Designing a minibinder against a bacterial dienelactone hydrolase family protein

This site on a bacterial dienelactone hydrolase family protein mixes aromatic rings, prolines and small residues with several lysines and a few acids. A binder has to cover the nonpolar surface while leaving each charge either a partner or access to water.

The target sequence: MSLRAFCFFLLCLTATPALAGEPLLYKDGDVTLEGYFAHSSAPAPAPVVLIIHQWKGLGDYEKSRADMLAAQGYNAFAIDMYGQGVRPQTQEEAARQAGIYKNNPQLARQRVGAAIDLAKSMSSAGPQIAAIGYCFGGTMALEAARSGADLAAVVSFHGGLSTKAPAAAGAIAAPIMIHHGADDPFVPPAEVAGFEQEMTAAGAQITFYAYKGAVHSFTEKTAGNDPTKGAAYNEEADILSWQRSLSFLERHLKNRADMPENEEKPAPTPMTEPPAAESLTKTP

The starting binder, with 86 residues and three helices: MSKLEELADEMDNIVDELMEKQDFKDVQEQYDAVKEARDKLQSILDQAKELKDDNEEKLKKLKDLLKSYIEGYEKIIKGAKKELEQ

This is the structural model for those sequences.
Amino acid sequence: MSLRAFCFFLLCLTATPALAGEPLLYKDGDVTLEGYFAHSSAPAPAPVVLIIHQWKGLGDYEKSRADMLAAQGYNAFAIDMYGQGVRPQTQEEAARQAGIYKNNPQLARQRVGAAIDLAKSMSSAGPQIAAIGYCFGGTMALEAARSGADLAAVVSFHGGLSTKAPAAAGAIAAPIMIHHGADDPFVPPAEVAGFEQEMTAAGAQITFYAYKGAVHSFTEKTAGNDPTKGAAYNEEADILSWQRSLSFLERHLKNRADMPENEEKPAPTPMTEPPAAESLTKTP
Amino acid sequence: MSKLEELADEMDNIVDELMEKQDFKDVQEQYDAVKEARDKLQSILDQAKELKDDNEEKLKKLKDLLKSYIEGYEKIIKGAKKELEQ
Repeated sequence: MSLRAFCFFLLCLTATPALAGEPLLYKDGDVTLEGYFAHSSAPAPAPVVLIIHQWKGLGDYEKSRADMLAAQGYNAFAIDMYGQGVRPQTQEEAARQAGIYKNNPQLARQRVGAAIDLAKSMSSAGPQIAAIGYCFGGTMALEAARSGADLAAVVSFHGGLSTKAPAAAGAIAAPIMIHHGADDPFVPPAEVAGFEQEMTAAGAQITFYAYKGAVHSFTEKTAGNDPTKGAAYNEEADILSWQRSLSFLERHLKNRADMPENEEKPAPTPMTEPPAAESLTKTP
Repeated sequence: MSKLEELADEMDNIVDELMEKQDFKDVQEQYDAVKEARDKLQSILDQAKELKDDNEEKLKKLKDLLKSYIEGYEKIIKGAKKELEQ
């Protein structure tokens, strides 16, 4: 057996664990939605984390993140923005679907709101609900925050930061954490500056991490490893952003403000290092 | 709808579509798509530079955004050109 065959055989031994959750049907008006719900490993009631998918719709990545959150003691609800059976198989269809919600903030906010309302109705849930989202889903999570949705925390991973409907002063109750690729050409410095201005005017509580050397889709292993393409996986940013998100969710969902962060996580990559905790957020 | 708002919407549509369209078949397809988007953004920037609008702050923000996107897309184009030469 050649060394090449041995290496291939070793890769086959790293099978992905089976998914632990189940489909969850719900409605937004006349639209039937099909999410994925992973039940908390902790006794009920447990907080809910919504996971909002990227532009191709609810897929295995979001379900895997839901299973990880369930193991951390959360109810995890990977939501459906598009509709039951609407899972784009081409880039053109994905762009069309994502565009519907990006161009209509009111509809985007309503769609996320339907998932929030369902989570609030569940006796196994509560009382705290957070939303996290990736790429398109990060943008959708921010739209929910801008609407004043009843969320305890919002996390966006490499999402767009602009909106057609900026938040009014005092509208955003949820603390927001942003994981931004510092070199992301689709979310450039001027868009970051505009977001900072909006959030300051709104009085929002923002924690902003910019990962040096990271570009768009830095959490997605399938994006490749060449940042000069504008979208690429970055292992350090992926791991650190997740660790920071888990600490943030723990603080706001489990009401444990003194819970220590991971001591061994690497320091953030400097370039657009987040301001001190008070520079983007002011709690009166 | 004002011309300023029309240009901003055109910019948003171009940027949003390209940002989501990450799965190119090859470097040539990526180069062509990013170059087309950059050229469209440049056309919008040229129009914005000639535009007069009472909301001078919003017009400046639009031009700053356009310049920022174009700069980022130029980097992708440069990288794609280098790979295509190999």

All structures and binding outcomes here come from computation, and none has been measured. Each trial mutates the binder's parent sequence, meaning the best design so far, and mutations carry forward only where stated.

1. Q: Binder Asp23, in a loop, forms a salt bridge with target Lys56 and a backbone hydrogen bond to target Gln91, while Tyr73 in helix 3 rests on target Phe186. What does D23E + Y73R do? A: Computed binding goes down sharply. No reliable pose emerges, so the new contacts are unknown. A charge beside the phenyl ring or an overlong loop acid could be responsible.

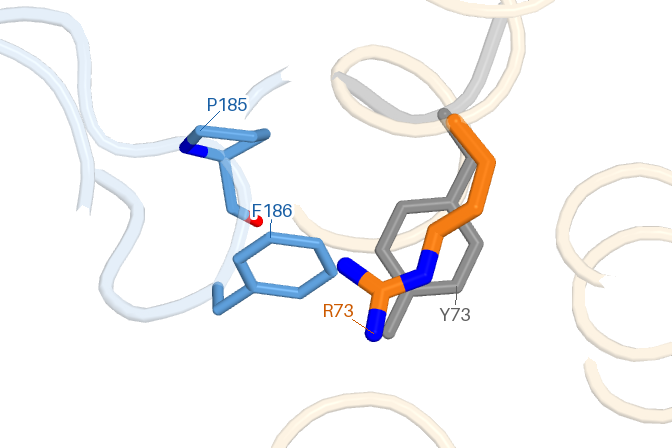
Y73R overlaid on the parent's pose near target Pro185 and Phe186, with the old side chain gray, the new one orange and target residues blue. Here and below, any dashes link polar atoms that lie close in one sampled model; the discussion ignores those that don't recur across predictions.

2. Q: In binder helix 3, Leu65 lies against target Ala190 and Glu191, and Lys75 has no lasting contact. How does L65A + K75E fare? A: The calculation strongly disfavors it. Ala65 only grazes target Ala190, and Glu75 brushes target Thr228. Alanine is probably too short to replace leucine's packing, though the charge reversal may contribute.

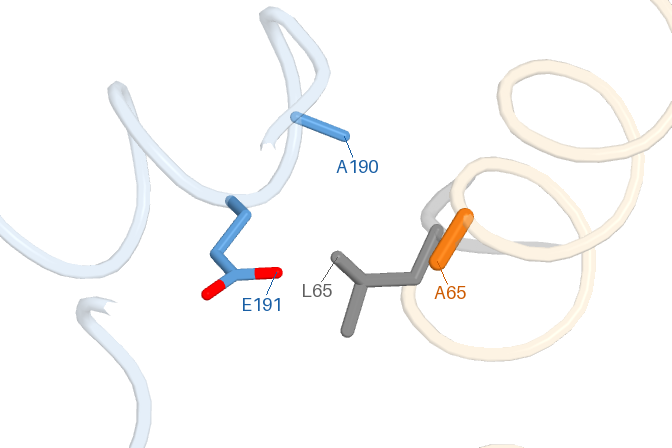
L65A beside target Ala190 and Glu191.

3. Q: Next to that leucine, binder Asp64 just reaches target Ala190. What follows from D64E + L65S? A: Computed binding falls steeply. Both new residues merely skim target Ala190. Two different pairs have now shrunk Leu65 with similar results, suggesting that its nonpolar bulk matters.

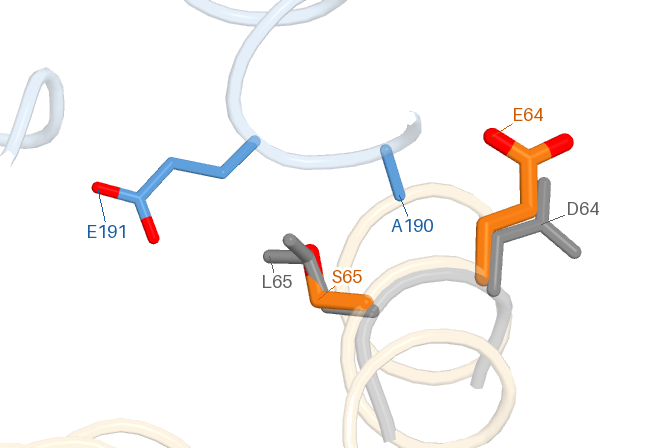
D64E + L65S near target Ala190 and Glu191.

4. Q: Binder Leu18 in helix 1 leans on target Phe186, and Lys21 in the loop on target Gln91. What about L18A + K21R? A: The pair is favored by the calculation and joins the parent sequence. Ala18 scarcely meets target Phe186, but Arg21 lies against target Trp55 and Gln91 and hydrogen-bonds to the latter. Arginine's flat, hydrogen-donating tip plausibly suits a ring beside an amide, although neither mutation is tested alone.

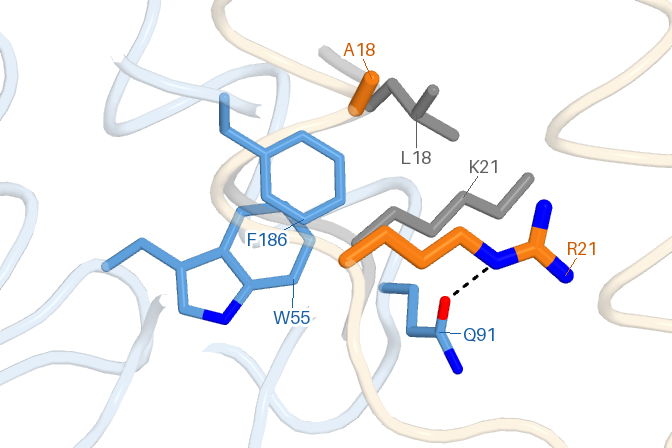
L18A + K21R with target Trp55, Gln91 and Phe186.

5. Q: Binder Asp9 in helix 1 pairs with target Lys164, and Ile76 in helix 3 nestles among target Pro185, Phe186, Lys229 and Gly230. What does D9G + I76L bring? A: Computed binding goes down. Gly9 holds no contact, and Leu76 keeps only target Pro185. Binder Asp23 loses its salt bridge, and binder Gln30 shifts its hydrogen bond from the backbone of target Lys229 to the side chain. Leucine's branching may fit less well, and glycine may loosen the helix.

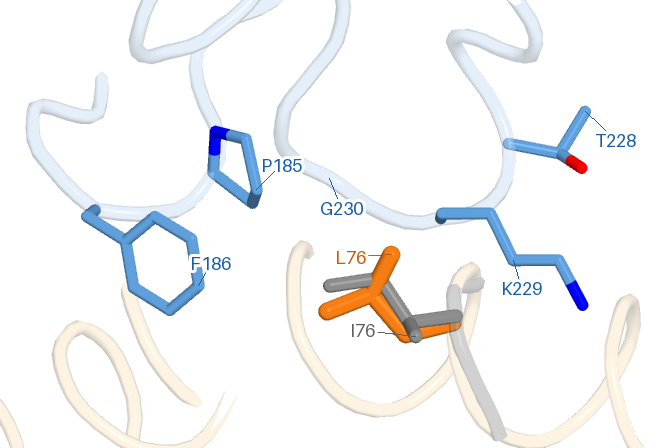
I76L among target Pro185, Phe186, Thr228, Lys229 and Gly230.

6. Q: Binder Glu20, at the end of helix 1, touches target Trp55 and Phe136 and forms a salt bridge with target Lys102. What happens with E20Y? A: Computed binding goes up, and the mutation is kept. Tyr20 fits against target Trp55, Ala98, Cys135 and Phe136, with a backbone hydrogen bond to the tryptophan. Filling this largely nonpolar patch with a ring apparently outweighs the lost salt bridge.

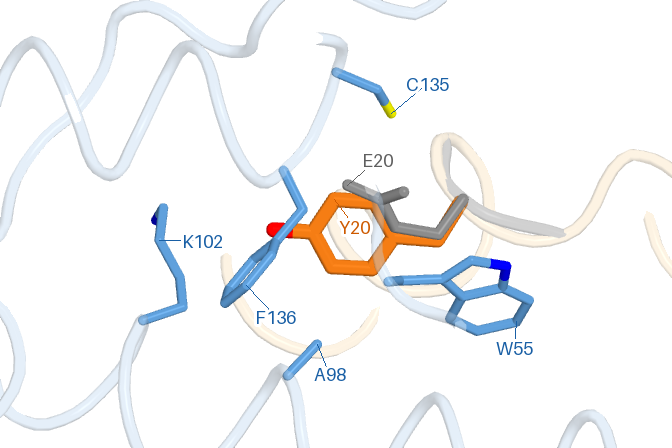
E20Y amid target Trp55, Ala98, Lys102, Cys135 and Phe136.

7. Q: In the binder's loop, Arg21 engages target Trp55 and Gln91, and Asp23 bonds to target Lys56 and Gln91. How does R21N + D23M compare? A: It is heavily disfavored by the calculation. Asn21 hardly reaches target Gln91, and Met23 rests on target Trp55 with no salt bridge. Binder Ala18, Met19 and Tyr20 each lose some packing, so the loop's polar bonds may help seat helix 1.

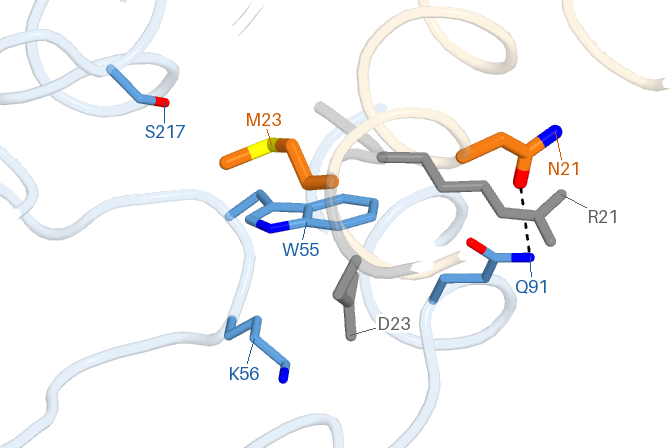
R21N + D23M near target Trp55, Lys56, Gln91 and Ser217.

8. Q: Binder Asp9 pairs with target Lys164, while binder Asp64 grazes target Ala190. What is the effect of D9L + D64S? A: Computed binding is essentially unchanged. Leu9 settles against target Asn103, and Ser64 remains marginal. The salt bridge may be dispensable, or the new packing may offset its loss.

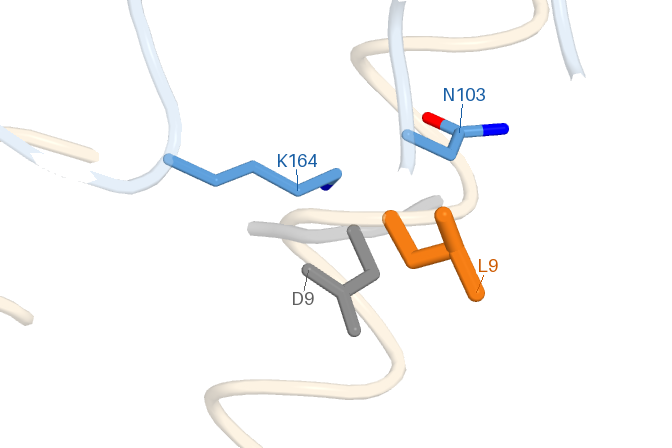
D9L with target Asn103 and Lys164.

9. Q: In binder helix 3, Leu65 covers target Ala190 and Glu191, and Glu83 forms a salt bridge with target Lys229. Where does L65F + E83M lead? A: The calculation disfavors the pair. Phe65 retains leucine's partners, and Met83 touches target Lys229 without pairing its charge. The lost salt bridge or a poorer fit of the rigid ring could explain this.

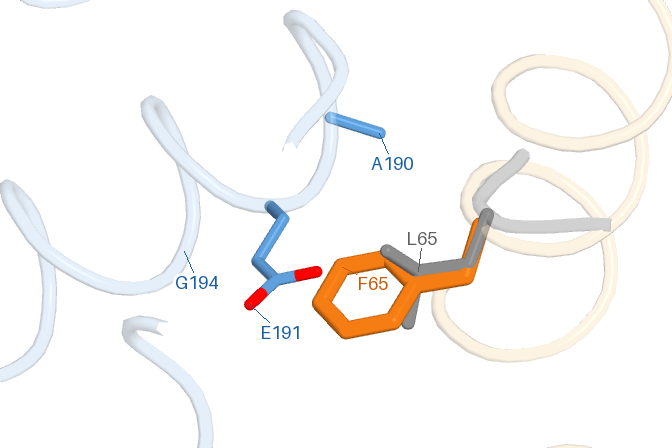
L65F beside target Ala190, Glu191 and Gly194.

10. Q: Binder Tyr20 fills the patch by target Trp55, and Lys61 in helix 3 hydrogen-bonds to target Gln197. What does Y20Q + K61A do? A: Computed binding drops. Gln20 keeps its backbone bond and packing with target Trp55 but leaves the rest of the patch, and Ala61 has no stable partner. Either loss could account for the result.

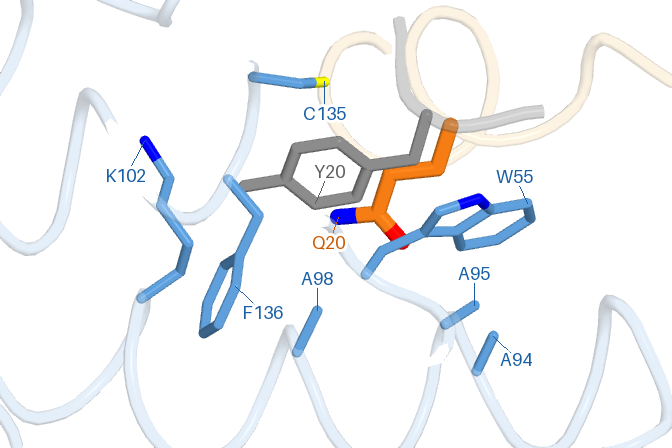
Y20Q among target residues including Trp55, Ala98, Cys135 and Phe136.

11. Q: Binder Gln30 in helix 2 hydrogen-bonds to the backbone of target Lys229, and binder Asp64 skims target Ala190. How about Q30R + D64Q? A: The calculation has no clear preference. Arg30 lies against target Lys229, bringing like charges together, binder Glu83 loses its salt bridge, and Gln64 stays peripheral. Packing may compensate, but the contacts do not readily explain the tolerance.

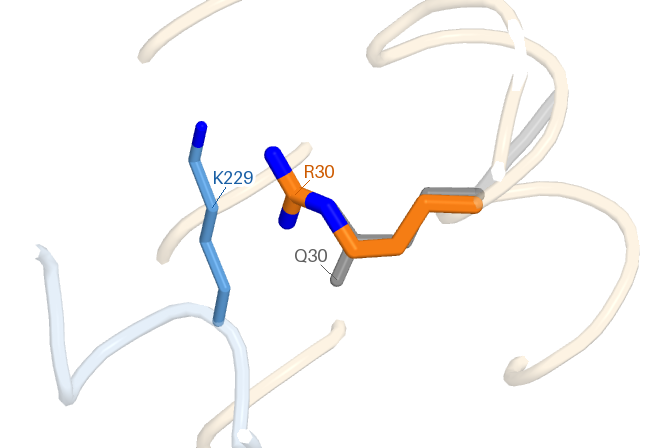
Q30R next to target Lys229.

12. Q: In binder helix 1, Glu17 rests on target Ala95, and Tyr20 spans target Trp55, Ala98, Cys135 and Phe136. What comes of E17G + Y20L? A: A large fall in computed binding follows. Gly17 loses contact, Leu20 meets only target Trp55, and binder Ala18 slips off target Phe186. Hydrophobicity without tyrosine's reach seems insufficient, though glycine may also destabilize the helix.

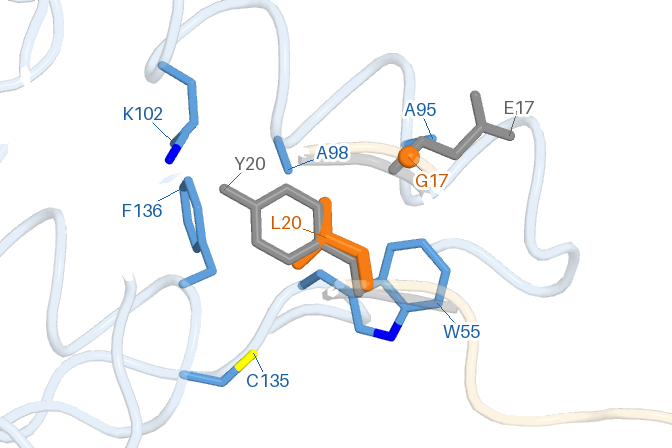
E17G + Y20L near target Trp55, Ala95, Ala98, Cys135 and Phe136.

13. Q: Also in binder helix 1, Asp12 forms a salt bridge with target Lys164, and Ala18 sits against target Phe186. How does D12A + A18R fare? A: Computed binding stays about level. Ala12 has no steady contact, Arg18 lies on target Phe186, and binder Arg21 loses its hydrogen bond to target Gln91. Position 18 appears to accept quite different sizes.

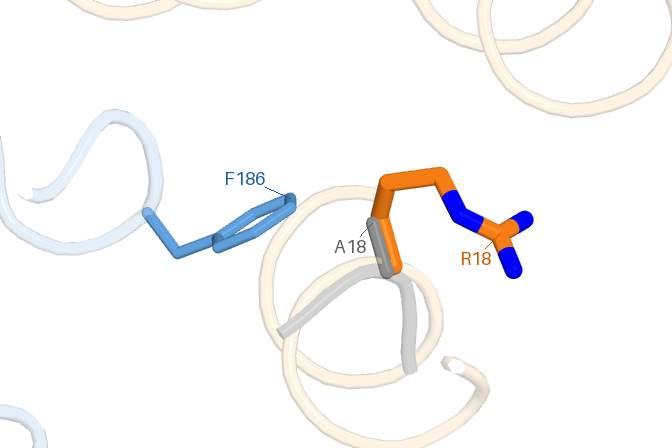
A18R beside target Phe186.

14. Q: Binder Asp12 still pairs with target Lys164, while Gly79 in helix 3 has no regular partner. What does D12A + G79A give? A: Computed binding goes up, and both mutations enter the parent sequence. Ala12 gives up the salt bridge, and Ala79 meets target Thr228. Since D12A also appears in a neutral pair, the likelier cause is the methyl added at 79, which may supply packing and steady the helix, but it is not tested alone.

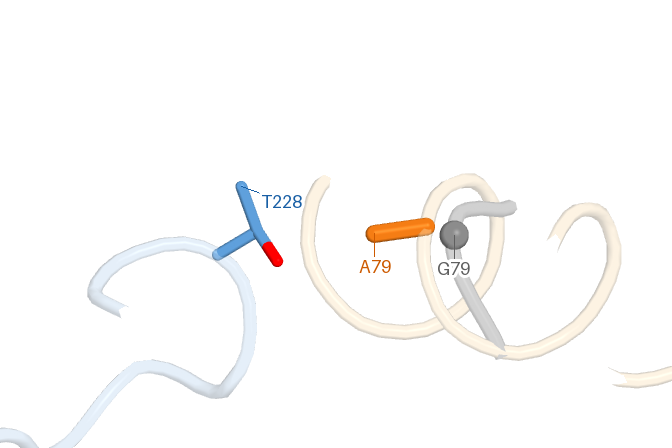
G79A next to target Thr228.

15. Q: Binder Phe24 in the loop brushes target Gln91, and binder Glu83 pairs with target Lys229 near the like-charged target Asp226. What results from F24E + E83D? A: The pair is strongly disfavored by the calculation. Both new residues keep the old contacts, which therefore do not explain the result. Elsewhere, binder Lys25 gains a hydrogen bond to the backbone of target Thr222, but binder Asp23 loses its backbone bond to target Gln91, and binder Ser68 releases target Ala190. Perhaps the loop reshapes and the binder shifts.

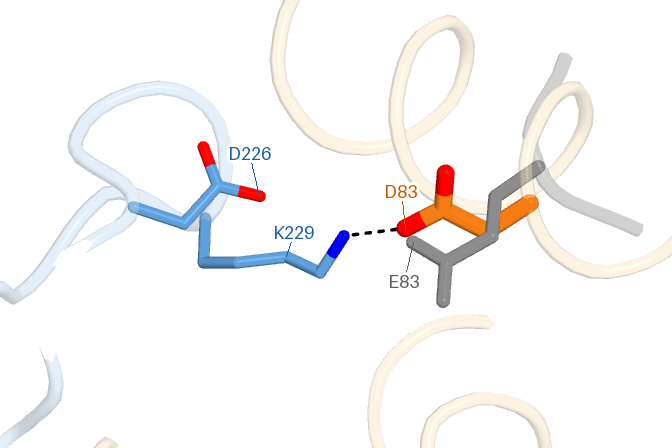
E83D with target Asp226 and Lys229.

The best design comes from trial 14 and carries D12A + L18A + E20Y + K21R + G79A. Its computed binding is far above that of the start, and its interface is confidently predicted.

Its sequence: MSKLEELADEMANIVDEAMYRQDFKDVQEQYDAVKEARDKLQSILDQAKELKDDNEEKLKKLKDLLKSYIEGYEKIIKAAKKELEQ

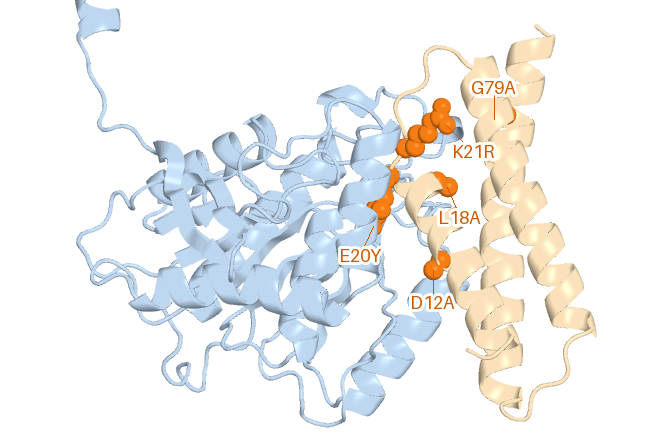
The final complex, with the target pale blue, the binder pale orange and side chains that differ from the start as orange spheres.

The predictions favor a binder with tyrosine at 20, filling the patch at target Trp55, Ala98, Cys135 and Phe136. That is the only gain traced to a single mutation, and the other preferences are inferred from pairs. In the loop, they are Arg21 against target Trp55 and Gln91, and Asp23 opposite target Lys56. Along helix 3, they are nonpolar side chains of suitable shape: Leu65 on target Ala190 and Glu191, Ile76 by target Pro185 and Phe186, and Ala79 on target Thr228. Binder Met19 and Tyr73 also cover target Phe186.

Binder positions 9, 12, 18, 30 and 64 appear more forgiving. The predictions favor keeping Phe24 and Glu83, and avoiding small residues at 65, glutamine or leucine at 20, arginine at 73, new glycines in helix 1 and the loss of the loop's polar bonds.